The target is the transcriptional repressor NrdR from a Gemmatimonadota bacterium.

Target sequence: MRCPDCDATLNRVVDTRETRAGRAVRRRRECKICGGRFTTYEHIEDRALLVIKNDGTTEKFDRTKILHSMMVACTKRSVSQDKIELAADNIEDELTRSLTAEIEASKLGDMVMTVLASLDRVAYVRFASVYRNFKDIGEFQDILSDLDAKEQKTLIAENQEILPL

Starting binder sequence: MDILDGLEEKLYENGDEYFELYKEDPFKAMEPGVSLIDYVLEVYEELGKEVAANIMVFAFQPEMPTPEEIREKLAELKKLAEELKQ

The two are predicted to dock like this:
């Protein structure tokens, strides 16, 4: 594995995460020559997962597209890149455990919304609003009501940490 | 109420791009879509969830509304916002 900064092959693994039920591995590496850090991804080549789009056509599952859409939803939010990448890994893990060769695009969107809800409520609202194209005012009102409840709990916790006892 | 006057500009900035990308792939529509929803969230913060939800449904319809439809919607939204102040 060549360092992208200095082309040296001497490096060490500083972090390892398994995805896709152990069929893929993401590793953070550090070059022993220049100290540069980079990420590598290894996987079993023959896994094919197809996404069935709403028009009936299919395309290959693309982790990079999913990750990018989640990053856009998290723009200007206090959510680390590492947490967003872990969320994408969790989606891949769930897909692998289901043992399906195909998934509907709507189901994939539901999985992303579930993970975003645990990361950041505003990112969840952004993604769900864009992806679902809501047709019902009540659905959107329900989502906004959940946002209010979450923000109230966050404010209480912050005040307890800031105020002296 | 001044925030509602921005509705038409937001629709023209993002509407056509959002719907063209959405037809291809909803994941690709995320950037223009988030720009539009951020405006809706600003309305939510100032005028409450009922006004914001009404804008959301109007703004994310399949076809770009006409200037007349936008004017009529703005009048409806301003009336709704006044009624909710009680």

All structures and binding effects described here are predicted by computation, and none is measured.

What does Phe19Ile, in the binder's first helix, do to the starting design? The mutant is predicted to bind more tightly and becomes the parent sequence, the best design so far, on which further mutations are made. Phe19 only grazes the target's Asn133, and Ile19 has no lasting target contact. The binder's Tyr18 now packs against the target's Val130, so the benefit may be indirect.

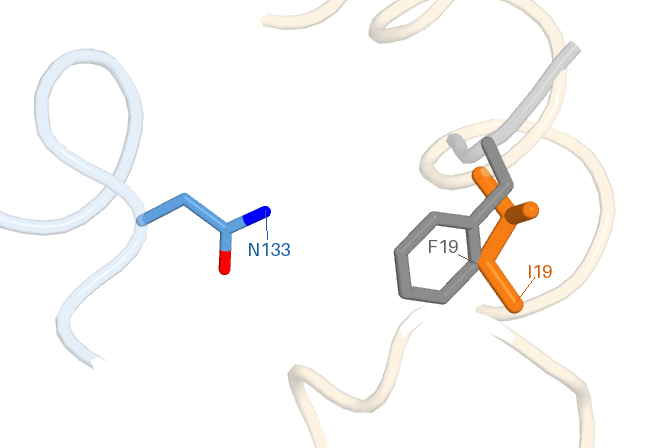
Close-up of Phe19Ile near the target's Asn133, with the old side chain in gray, the new one in orange and target residues in blue. These views use one predicted model apiece and draw its polar contacts as dashes; the discussion ignores those that don't recur across predictions.

How does Met30Tyr fare in the binder's second helix? It is expected to reduce affinity sharply and is discarded. Met30 nestles among the target's Ser69, Val72, Phe127 and Val130. The mutant cannot be placed reliably on the target, so its contacts are unknown, but a rigid ring with a hydroxyl may not fit where a flexible, nonpolar chain does.

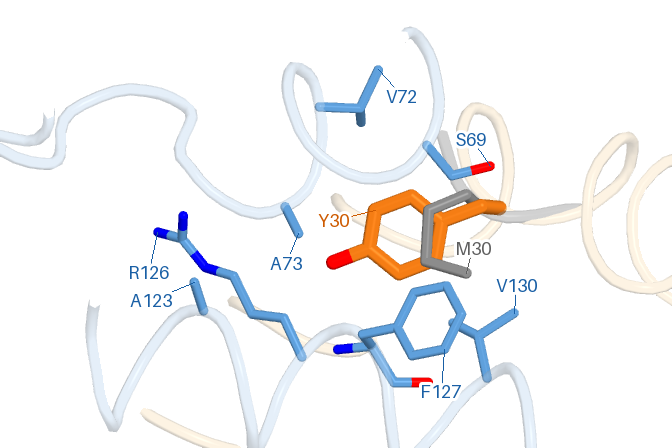
Close-up of Met30Tyr with the target's Ser69, Val72, Phe127 and Val130 among the residues drawn.

What happens with Tyr18Arg, in the first helix? This mutant is predicted to bind far more weakly, so Tyr18 stays. The tyrosine rests against the target's Val130 and hydrogen bonds to its backbone, whereas arginine forms no stable contact. A flexible, charged chain seems a poor substitute for a ring that both packs and positions a hydroxyl.

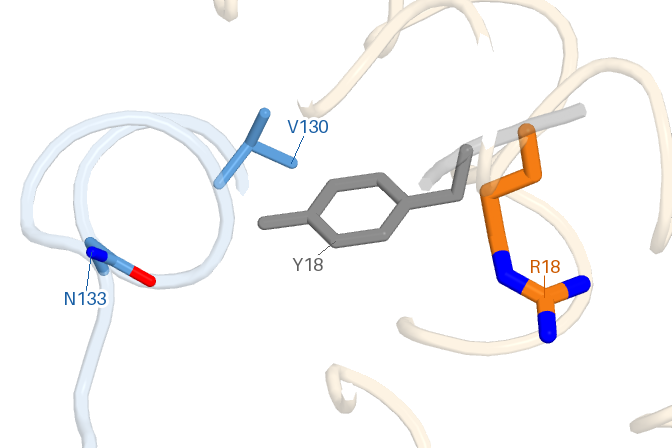
Close-up of Tyr18Arg with the target's Val130 and Asn133.

What is the effect of Tyr44Ala, in the second helix? Predicted affinity is about the same, and the parent sequence stands. Tyr44 packs against the target's Leu144 and Asp148, hydrogen bonding to the backbone of the former and to the latter. Alanine merely brushes Leu144, which suggests that these contacts contribute less than their appearance implies.

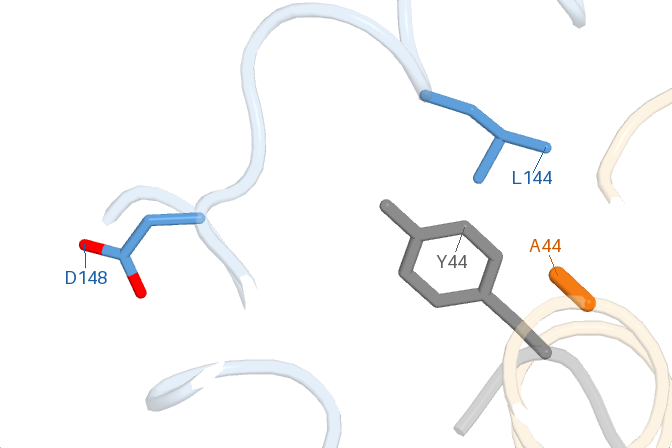
Close-up of Tyr44Ala with the target's Leu144 and Asp148.

How does the binder respond to Phe27Val, in the same helix? A large drop in affinity is expected, and the mutation is rejected. Phe27 lies against the target's Lys65, Ile66, Leu108, Phe127 and Tyr131. Valine keeps Lys65 and Tyr131 but loses the rest, so it is probably too short to fill this largely hydrophobic pocket.

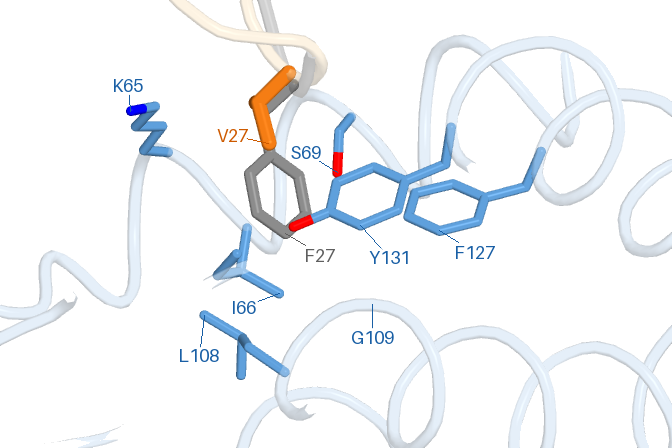
Close-up of Phe27Val with target residues including Lys65, Ile66, Leu108, Phe127 and Tyr131.

What comes of Glu45Ile, also in the second helix? Predicted binding is essentially unchanged, and Glu45 is kept. The glutamate has no persistent partner on the target, while isoleucine packs against the target's Leu155 and Ile156. Meanwhile the binder's Tyr18 loses its packing on target Val130, and the binder's Lys49 its hydrogen bond to target Ser145, so gains and losses may cancel.

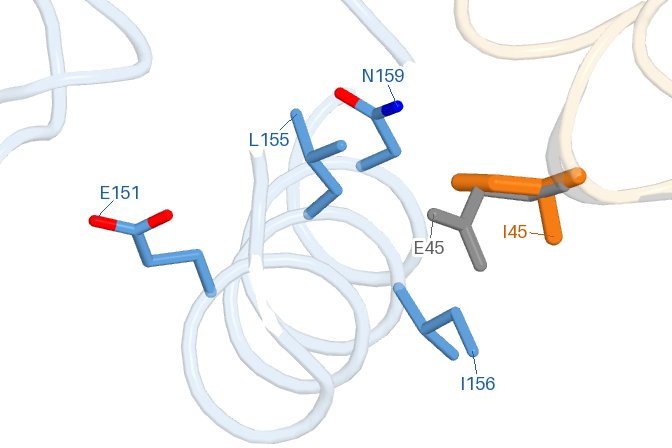
Close-up of Glu45Ile with the target's Glu151, Leu155, Ile156 and Asn159.

What about Asp25Gln, in the loop between the binder's first and second helices? It is expected to reduce affinity greatly and is not retained. Asp25 packs against the target's Lys65 and forms a salt bridge with it, despite the like charge of the target's Glu59 nearby. The mutant's placement is too uncertain to show new contacts. Neutral glutamine cannot form that salt bridge, and aspartate may also help shape the loop.

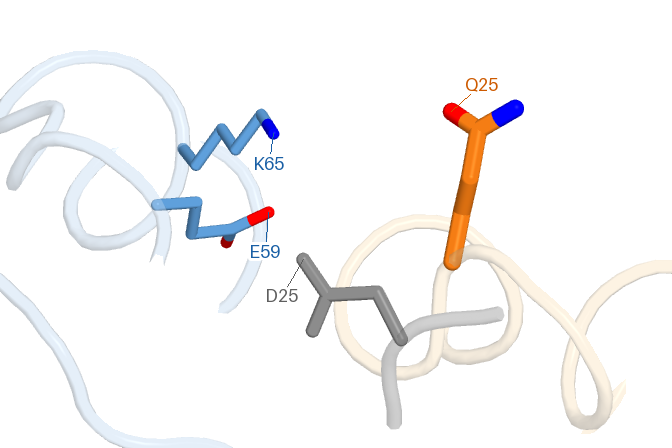
Close-up of Asp25Gln with the target's Glu59 and Lys65.

Where does Glu24Gln, at the end of the first helix, leave the design? No real change in affinity is predicted, so the parent sequence remains. Both residues hydrogen bond to the target's Lys53 through their own backbone, which plausibly explains why the charge is dispensable.

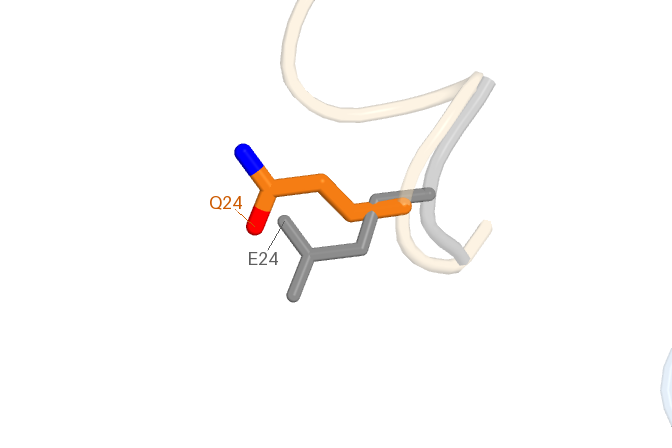
Close-up of Glu24Gln, with no target residue near enough to be drawn.

How does Lys28Gly, early in the second helix, turn out? The mutant is predicted to bind more weakly and is set aside. Lys28 makes only glancing contact with the target's Lys65, and glycine has no stable contact. So small a loss hardly explains the result, but glycine tends to destabilize helices and may loosen the segment carrying the binder's Phe27 and Met30.

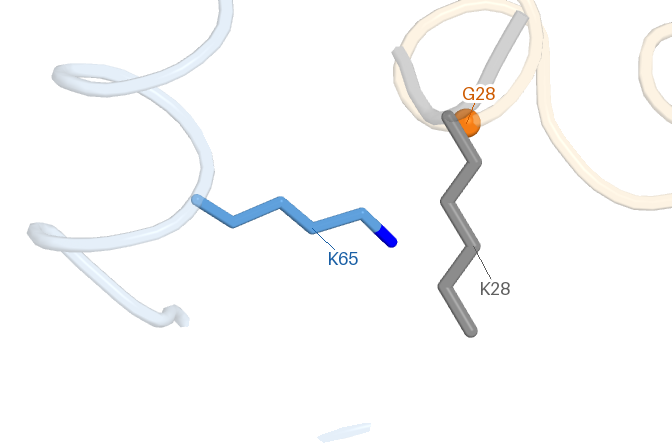
Close-up of Lys28Gly with the target's Lys65.

What does Glu24Asp do? Affinity is expected to stay about level, and the mutation is not adopted. Aspartate preserves the backbone hydrogen bond to the target's Lys53 and adds a salt bridge with it. Charge pairs exposed to water often bring little net benefit, which may be the case here.

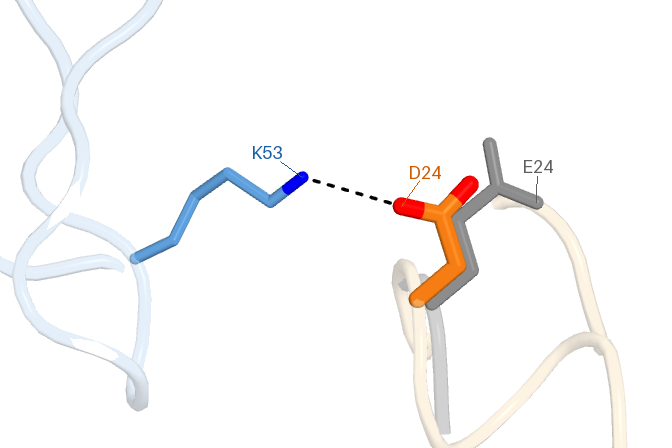
Close-up of Glu24Asp with the target's Lys53.

What follows from Met56Phe, in the binder's third helix? It is expected to enhance affinity and joins Phe19Ile in the parent sequence. Like methionine, phenylalanine packs against the target's Ser129, Phe134 and Phe140, but its ring probably fits these aromatic neighbors more snugly. The predicted gain comes even though the binder's Tyr18 stops packing on the target's Val130.

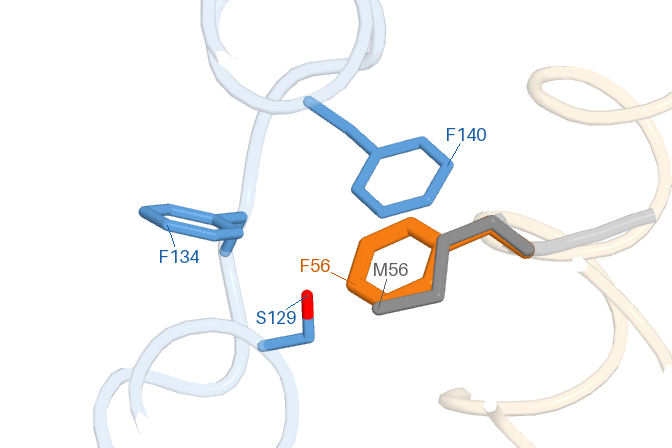
Close-up of Met56Phe with the target's Ser129, Phe134 and Phe140.

How does Glu24Tyr compare with this parent sequence? Weaker binding is predicted, so it is dropped. The backbone hydrogen bond to the target's Lys53 survives, and the binder's Tyr18 gains packing on target Val130 and a hydrogen bond to target Asn133. These contacts do not account for the decline.

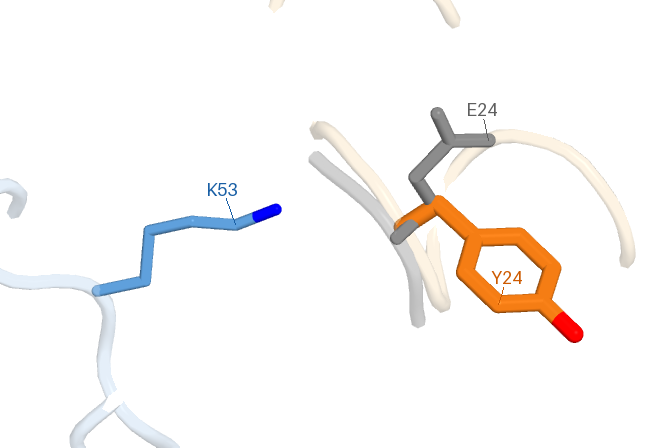
Close-up of Glu24Tyr with the target's Lys53.

And Glu24Val? It too is expected to reduce affinity, and Glu24 stays. Valine loses the backbone hydrogen bond and only skims the target's Lys53, although the binder's Tyr18 regains its packing on target Val130. Since glutamine and aspartate are tolerated while tyrosine and valine are not, this position appears to prefer a polar, nonaromatic side chain.

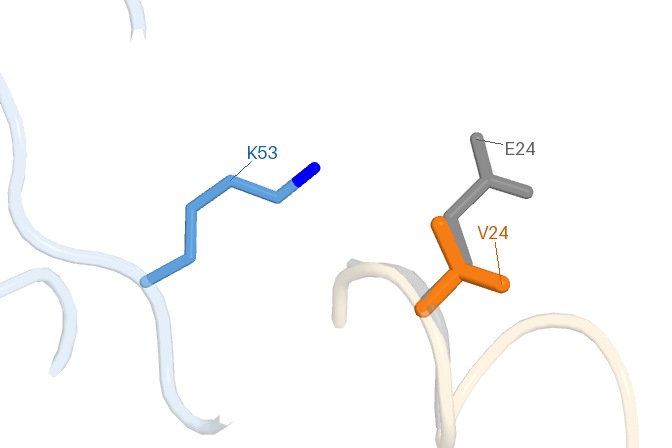
Close-up of Glu24Val with the target's Lys53.

What is the result of Phe56Tyr, in the third helix? The mutant is predicted to bind more tightly and becomes the parent sequence. Tyrosine keeps the packing against the target's Ser129, Phe134 and Phe140 and adds hydrogen bonds to the backbone of Ser129 and Phe134. Its hydroxyl likely anchors a ring that already fits. The binder's Tyr18 also picks up packing on target Val130 and a hydrogen bond to target Asn133.

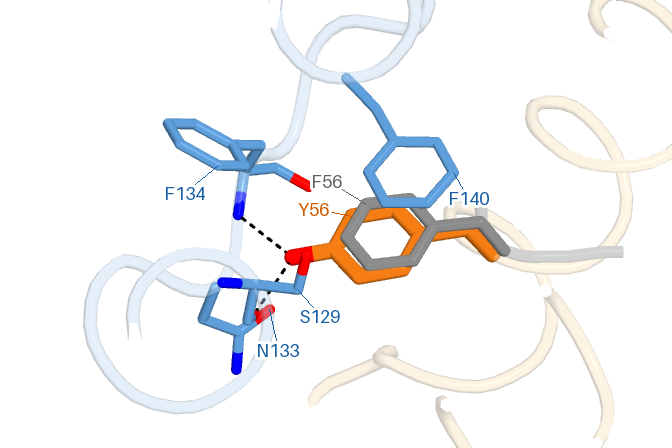
Close-up of Phe56Tyr with the target's Ser129, Asn133, Phe134 and Phe140.

How does Lys49Asn, in the same helix, perform? Its predicted affinity is much like that of the parent sequence, which is retained. Both residues pack against the target's Gln141 and Leu144, but asparagine trades a hydrogen bond to target Ser145 for bonds to Gln141, including its backbone. The binder's Ala53 gains packing on the target's Ile137 and Phe140. The two arrangements seem about equally useful.

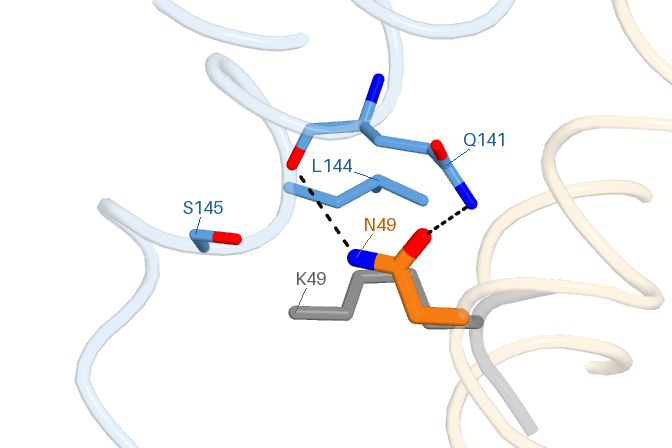
Close-up of Lys49Asn with the target's Gln141, Leu144 and Ser145.

What does Glu31Asp do in the second helix? It is expected to leave affinity roughly unchanged and is not carried forward. Glu31 hardly reaches the target's Val72, whereas aspartate packs against it and hydrogen bonds to the target's His68. The added contacts apparently count for little.

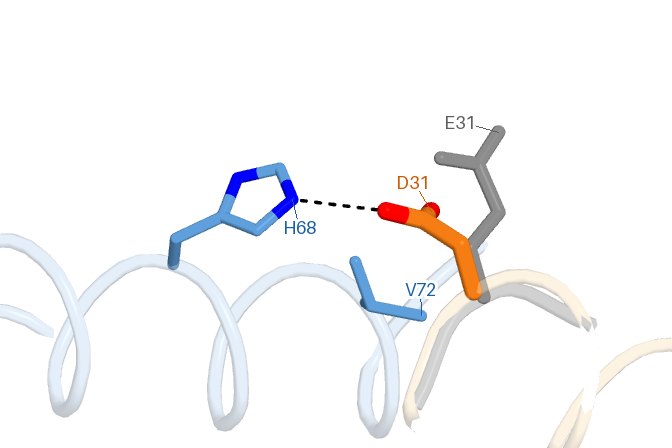
Close-up of Glu31Asp with the target's His68 and Val72.

What happens with Leu41Glu, further along that helix? Much weaker binding is predicted, so Leu41 remains. Leucine lightly touches the target's Val125 and Leu144. Glutamate instead forms a salt bridge with the target's Arg126, and the binder's Ala53 gains packing on target Phe140. Placing a charge in nonpolar surroundings probably costs more than this returns, especially as Arg126 already pairs with the binder's Asp38 in the parent sequence.

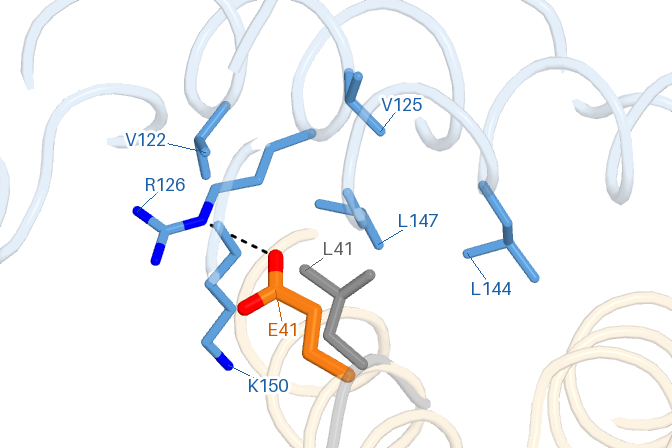
Close-up of Leu41Glu with target residues including Val125, Arg126 and Leu144.

Which design is best overall? It is the Phe56Tyr mutant, which differs from the start by Phe19Ile and Met56Tyr, the latter reached by way of phenylalanine. It is predicted to bind far more tightly than the starting design, and its interface is modelled with confidence.

Final binder sequence: MDILDGLEEKLYENGDEYIELYKEDPFKAMEPGVSLIDYVLEVYEELGKEVAANIYVFAFQPEMPTPEEIREKLAELKKLAEELKQ

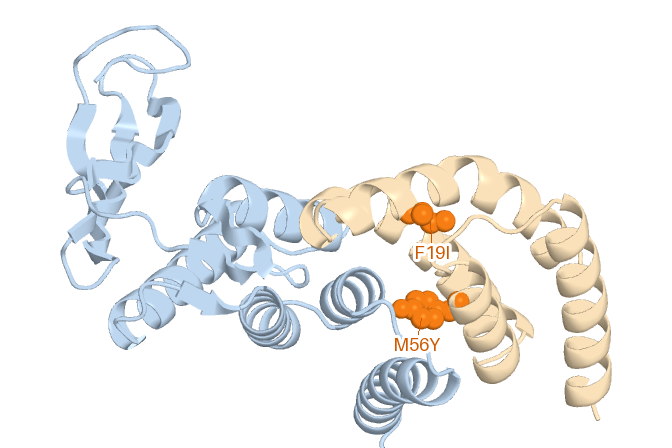
The whole final complex, with the target in pale blue, the binder in pale orange and the side chains that differ from the start as orange spheres.

What does this target want from a binder? The predictions favor well-fitted hydrophobic side chains, supported by hydrogen bonds to the target's backbone. The binder's position 27 calls for a large ring in the pocket around target Ile66, Leu108 and Phe127, and position 30 for a flexible nonpolar chain such as methionine beside target Val72 and Val130. Tyrosine is favored at binder position 18, against target Val130, and at 56, where it packs against the target's Ser129, Phe134 and Phe140 while bonding to backbone. The binder's Asp25 is best kept opposite target Lys65, with leucine at 41 and isoleucine rather than phenylalanine at 19.

On the binder, the predictions argue against shrinking the side chain at 27, neutral glutamine at 25, arginine at 18, tyrosine at 30, glycine at 28, glutamate at 41, and tyrosine or valine at 24. Positions 31, 44, 45 and 49 tolerate the substitutions tried, showing that an added or lost contact need not shift predicted affinity.